# A helical minibinder against a DUF1905 domain-containing protein

A phenylalanine in a loop stands out at this site on the target, a DUF1905 domain-containing protein. The starting binder, 75 residues long, gathers side chains from its first two helices around that ring.

Target sequence: MFVFDAELWVWDARRMDTWTFVTLPEDVSDQIRDIATPGAGFGAVKVRVGVGASNWSTSVFPDKQSGCYVLPIKAAVRKKNAIEAGDVVEVTVEVV

Starting binder: QKSREERRREAARLYRKYLAEYERELREDGEESPEEVRRYRRWLARLAREYVDPGAGDEELSDEELDAYIARLLQ

Predicted structure:
């Protein structure tokens, strides 16, 4: 549904946390927000995600500071695709 | 309009829901990562805190403060 490039990065500029995720671009985030059901939970949106050889279902969550959604990239995906923080990867997201 | 206590109870429910879903995802992969679960809990705590107290997200909390918040949320 949406295809974009995103950098894997570690959250928490104050502490260099080991949490790895991507931020969905502003235009993709805006379109997903238009599709999302208002008032759902923490604003989470269920998605099907593709990165490299990995495809999985999960939720993206709104980040108030950026106004964009964030998507955790779990260790299993990072290991399978040999990617790490600082890498730019192509991400496919479909709202389900 | 929900009271703050009603929002806290709902946030606790949502926190547990999303955490259980993430833990299930990790188990299905055959990869258990206590560190990743710990980070996800802290991320959910930030969302829960904003849900209970709108505008609170402007104040960033340390990992220790987020862990303390989780303990209070789940009482």
């Amino acid at each position: 549904m949406f295809v974009f490039d995103a950098e894997l990065w570690v959250w928490d500029a104050r502490r260099m946390d080991t949490w790895t995720f991507v931020t969905l671009p502003e235009d993709v985030s805006d379109q997903i927000r238009d599709i999302a059901t208002p008032g759902a939970g923490f604003g989470a949106v269920k998605v099907r995600v593709g990165v490299g050889a990995s495809n999985w279902s999960t939720s993206v969550f709104p980040d108030k500071q950026s106004g964009c959604y964030v998507l955790p990239i779990k260790a299993a995906v990072r290991k399978k695709n040999a990617i790490e923080a600082g890498d730019v990867v192509e991400v496919t997201v479909e709202v389900v | 309009q929900k009271s703050r206590e009603e929002r806290r109870r709902e946030a606790a429910r949502l926190y547990r829901k999303y955490l259980a879903e993430y833990e299930r995802e990790l188990r299905e992969d055959g990869e258990e990562s206590p560190e990743e679960v710990r980070r996800y809990r802290r991320w959910l705590a930030r969302l829960a805190r904003e849900y209970v107290d709108p505008g609170a997200g402007d104040e960033e909390l340390s990992d220790e403060e987020l862990d303390a918040y989780i303990a209070r949320l789940l009482q």

Structures and outcomes are computed, not measured: each change in binding expresses how a prediction rates the mutant's interface. Every swap is made in the binder and judged against the parent sequence, meaning the best design so far.

## Helix 2, from the target's Ala75 to its Phe42

E36L replaces a helix 2 glutamate that rests against the target's Lys74 and Ala75, hydrogen-bonds to the Ala75 backbone and forms a salt bridge with Arg78. Predicted affinity is far lower. The mutant cannot be placed reliably on the target, so its contacts are unknown, but leucine's inability to make either polar link is a likely cause.

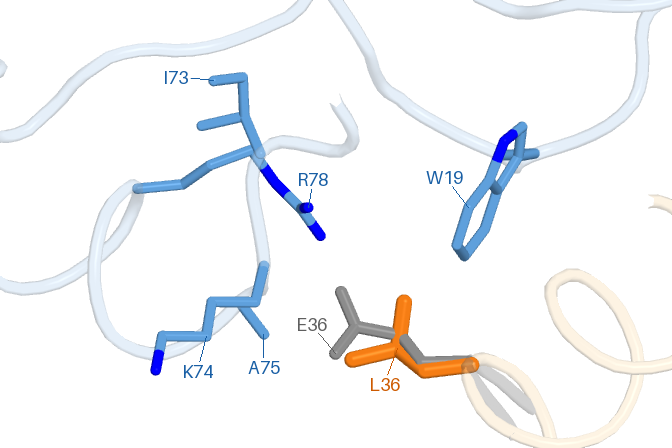
E36L laid onto the parent's pose, with the old side chain gray, the new one orange, and target Trp19, Ile73, Lys74, Ala75 and Arg78 blue. Throughout, dashed lines are the polar contacts of just the one model drawn; the text follows the consensus of the predictions, so the two can differ.

R39F changes a helix 2 arginine that lies against the target's Trp19 and pairs with its Asp17. The modelled interface improves, and this mutant becomes the parent sequence. Phe39 gives up the salt bridge but keeps the Trp19 contact, suggesting that an aromatic partner for the indole is worth more than an ion pair here.

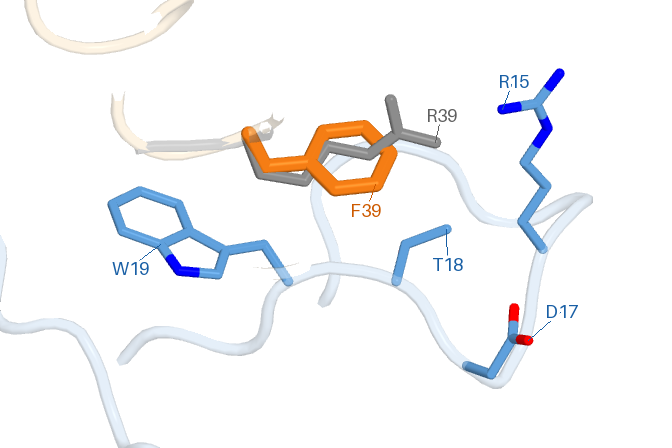
R39F with target Arg15, Asp17, Thr18 and Trp19.

E36A shortens the binder's Glu36, which in the new parent touches the target's Ala75 and bonds to its backbone. The calculation strongly disfavors it. Ala36 only grazes the target's Trp19. With both large and small nonpolar replacements faring badly, the carboxylate's hydrogen bond looks important.

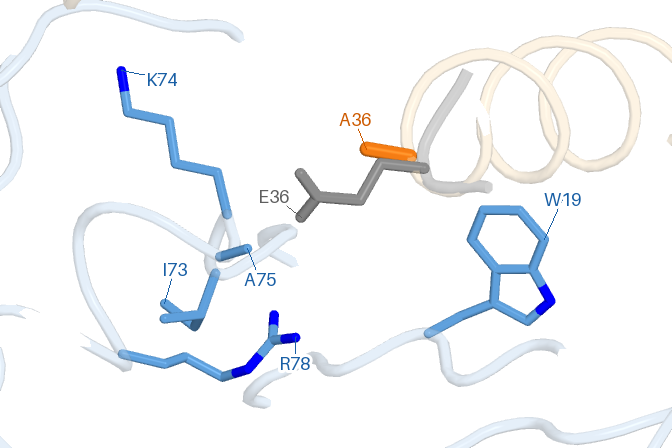
E36A with target Trp19, Lys74, Ala75 and Arg78.

A48D puts a charge on helix 2 where alanine meets the target's Phe42. Predicted affinity is lower. Asp48 still touches the ring, but the binder's Ala11 no longer does, and its Tyr18 loses a hydrogen bond to the target's Gly41 backbone. A carboxylate is probably costly to shield from water beside this nonpolar ring.

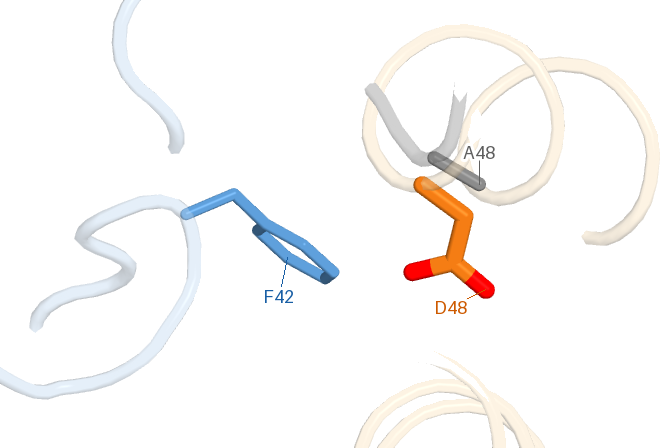
A48D beside target Phe42.

## The face of helix 1

L26V trims a leucine that leans on the target's Lys74. The modelled interface deteriorates. Val26 makes no lasting target contact, apparently being too short to reach the lysine's hydrocarbon stem.

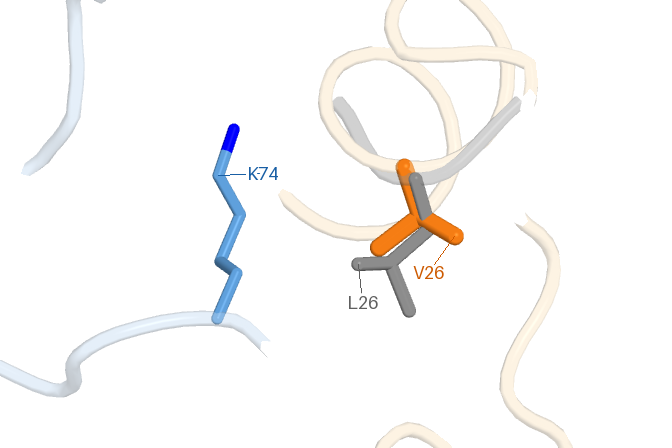
L26V beside target Lys74.

Y22M exchanges a tyrosine that hydrogen-bonds to the target's Trp19. The swap is disfavored by the calculation. Met22 touches Trp19 without that bond, while the binder's Trp43 loses contact with the target's Trp19 and Val70. A flexible thioether may organize this region less well than a rigid phenol.

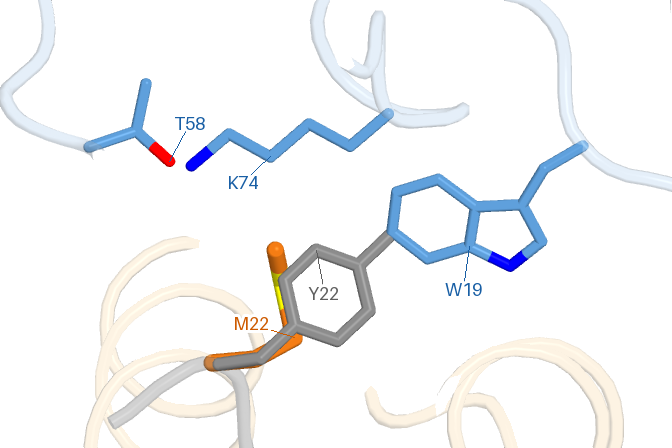
Y22M with target Trp19, Thr58 and Lys74.

In D29S, the outgoing aspartate forms a salt bridge with the target's Lys74 and touches its Ala76. The mutant has lower predicted affinity. Ser29 hardly reaches the lysine, which pairs with the binder's Glu31 instead and parts from its Leu26. The substitute ion pair seems not to make up the loss.

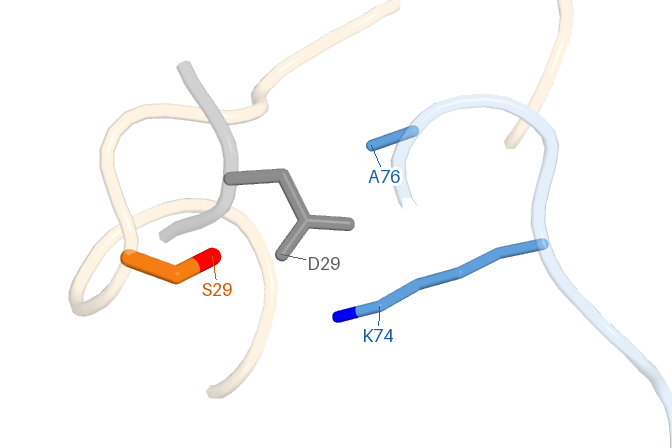
D29S with target Lys74 and Ala76.

Y18N replaces a tyrosine that spans the target's Phe42, Ala44 and Phe61 and bonds to its Gly41 backbone. The modelled interface deteriorates sharply. Asn18 merely brushes Phe42, and farther along the helix the binder's Glu25 and Leu26 release the target's Thr58 and Lys74. The large ring probably seats much of helix 1.

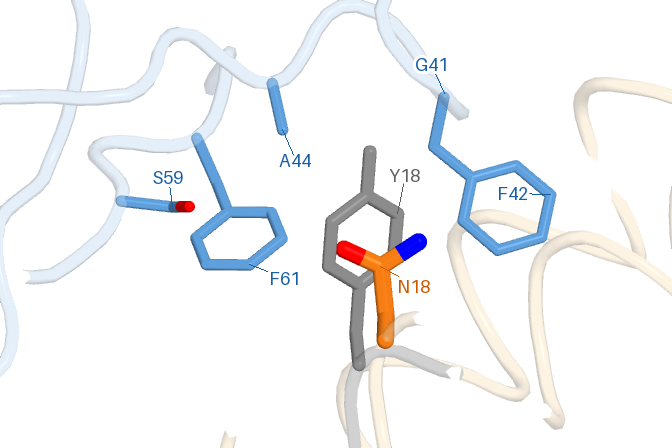
Y18N with target Gly41, Phe42, Ala44, Ser59 and Phe61.

## Around the target's Trp11, Trp19 and Phe61

R46L alters a helix 2 arginine lying against the target's Trp11. Predicted affinity is essentially unchanged, and the parent sequence is kept. Leu46 makes the same contact, so nonpolar atoms from either residue appear to serve.

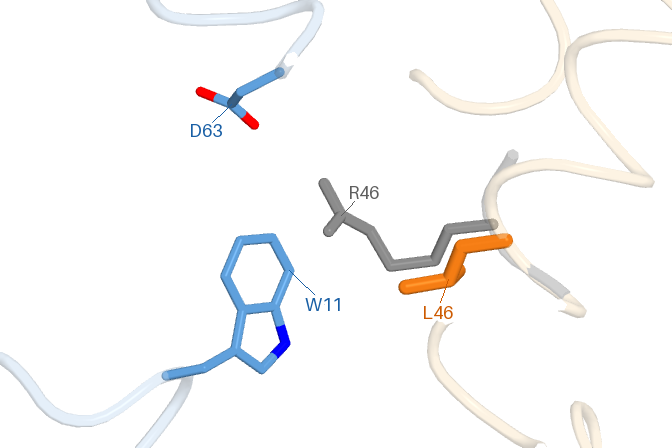
R46L with the target's Trp11 and the target's Asp63.

D63K reverses the charge of a helix 3 aspartate that only skims the target's Arg15. The calculation has no real preference, so aspartate stays. Lys63 forms a salt bridge with the target's Asp17, but such a peripheral pair may gain little over contact with water.

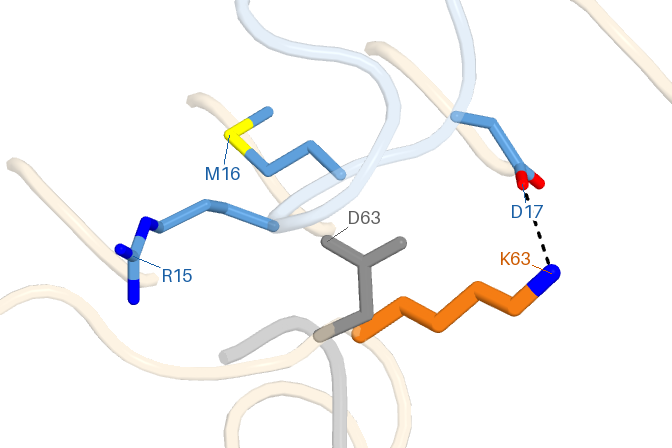
D63K with target Arg15, Met16 and Asp17.

L44F enlarges a helix 2 leucine that contacts the target's Phe42. Predicted affinity comes out lower. Phe44 meets the target's Phe61 instead, while the binder's Ala11 loses the target's Phe42 and the binder's Trp43 loses the target's Trp19. The extra bulk may shift neighboring side chains out of place.

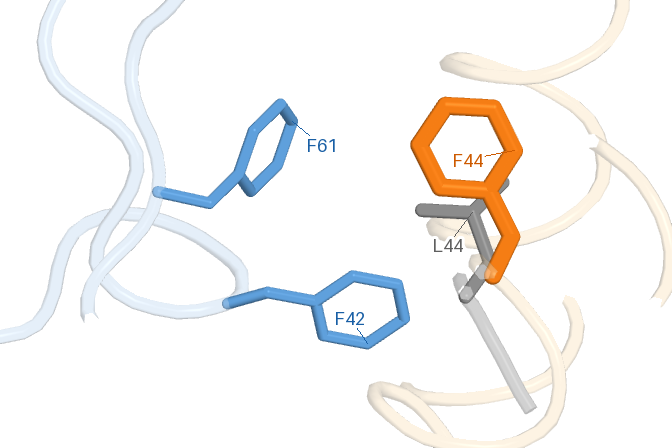
L44F with target Phe42 and Phe61.

Y22W installs a larger ring where the binder's tyrosine bonds to the target's Trp19. The calculation disfavors this mutant. Trp22 lies against the target's Trp19 and Lys74, but the hydrogen bond is gone and the binder's Leu26 loses that lysine. Aromatic character alone seems insufficient without tyrosine's shape or hydroxyl.

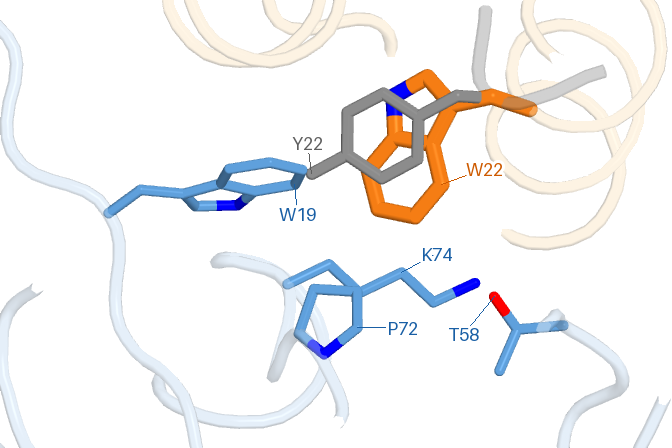
Y22W with target Trp19, Thr58, Pro72 and Lys74.

W43Y substitutes a smaller ring for the helix 2 tryptophan that touches the target's Trp11, Trp19 and Val70. Predicted affinity is higher, and the swap joins R39F in the parent sequence. Tyr43 sits against the target's Trp11 and Phe61, and the binder's Leu44 moves from the target's Phe42 to Phe61. The slimmer ring may let helix 2 settle more comfortably against the target's strand.

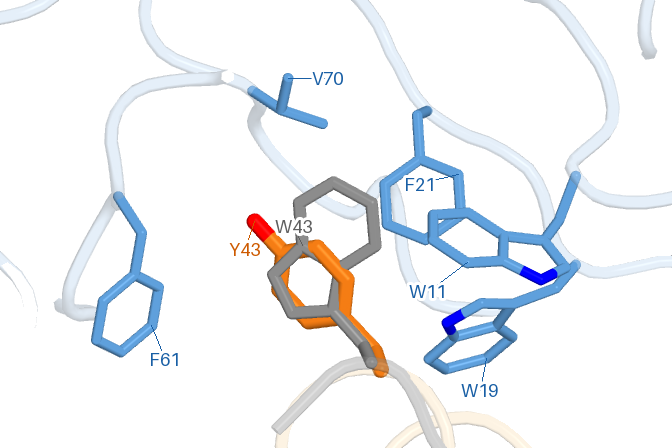
W43Y with target Trp11, Trp19, Phe21, Phe61 and Val70.

Y22I brings a branched aliphatic side chain to the binder's Tyr22 position, where the ring now rests on the target's Trp19 without a hydrogen bond. The modelled interface deteriorates greatly. Ile22 finds no stable partner, and the binder's Ala11 and Glu36 lose their packing against the target's Phe42 and Ala75, respectively. Taken with methionine and tryptophan, this suggests that tyrosine's particular reach and shape matter.

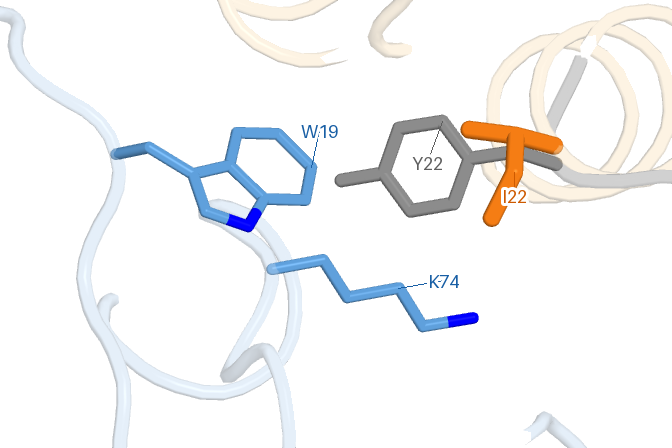
Y22I with target Trp19 and Lys74.

## The target's Arg15 and Phe42 loops

D63E lengthens the helix 3 aspartate, which in this parent forms a salt bridge with the target's Arg15. Predicted affinity holds about level, and the swap is not carried forward. Glu63 touches Arg15 without the bridge, and the binder's Arg38 loses its pairing with the target's Asp17. Neither ion pair appears to contribute much.

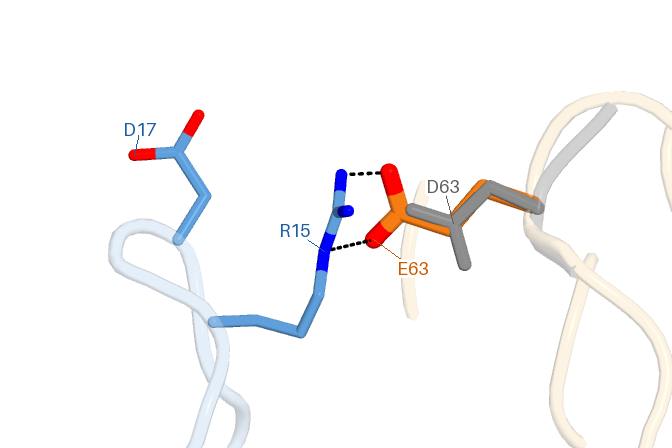
D63E with target Arg15 and Asp17.

D63S removes the charge from that same binder aspartate, the partner of the target's Arg15. The modelled interface is neither better nor worse, leaving the parent sequence in place. Ser63 has no persistent contact with the target, which supports the view that this position is dispensable for the interface.

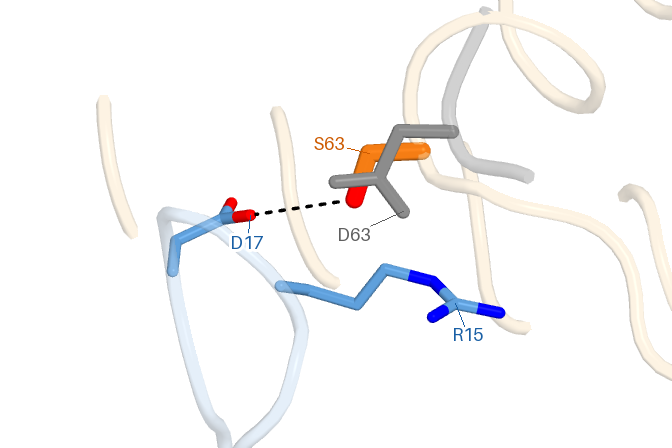
D63S with target Arg15 and Asp17.

A11R introduces a long, charged side chain where a helix 1 alanine abuts the target's Phe42. It is heavily disfavored by the calculation. Arg11 scarcely contacts the ring, and the binder's Glu50 loses its salt bridge with the target's Lys64. A space suited to a methyl group probably cannot accommodate arginine.

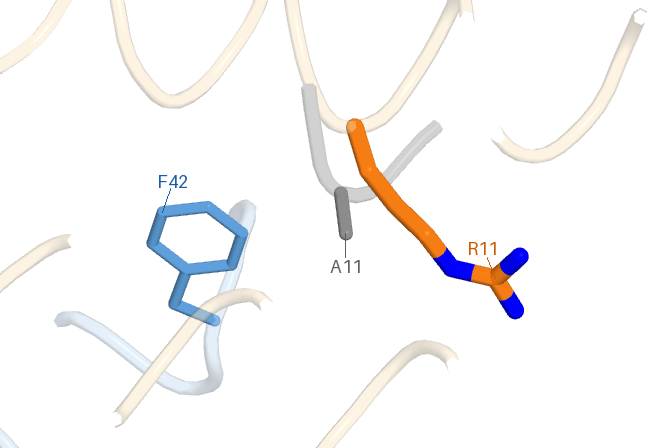
A11R beside target Phe42.

## The whole interface

The best design is R39F+W43Y, with far higher predicted affinity than the starting binder and a confidently modelled interface.

Final binder: QKSREERRREAARLYRKYLAEYERELREDGEESPEEVRFYRRYLARLAREYVDPGAGDEELSDEELDAYIARLLQ

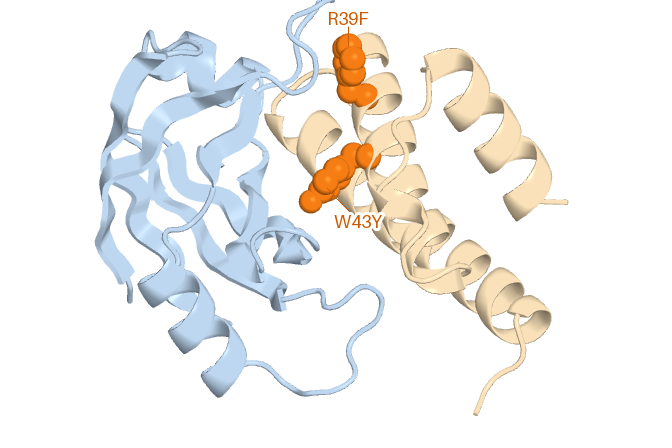
The final complex, with the target pale blue, the binder pale orange and the R39F+W43Y side chains as orange spheres.

The predictions favor a binder that meets the target's aromatic residues with rings of fitting size. The binder's Tyr18 spans the target's Phe42 and Phe61, its Tyr22 and Phe39 meet the target's Trp19, and its Tyr43 contacts the target's Trp11 and Phe61. Close to the target's Phe42, small nonpolar residues are preferred at binder positions 11 and 48, with leucine over phenylalanine at nearby position 44.

Around the start of the target's helix, the calculation favors binder Glu36 for the target's Ala75 backbone, and binder Asp29 and Leu26 for the charge and stem of the target's Lys74. Binder positions 46 and 63 tolerate the swaps tried. By these predictions, the changes to avoid are charges beside the target's Phe42, replacement of the binder's Tyr18 or Tyr22, shortening of its Leu26, and loss of its carboxylates at positions 29 and 36.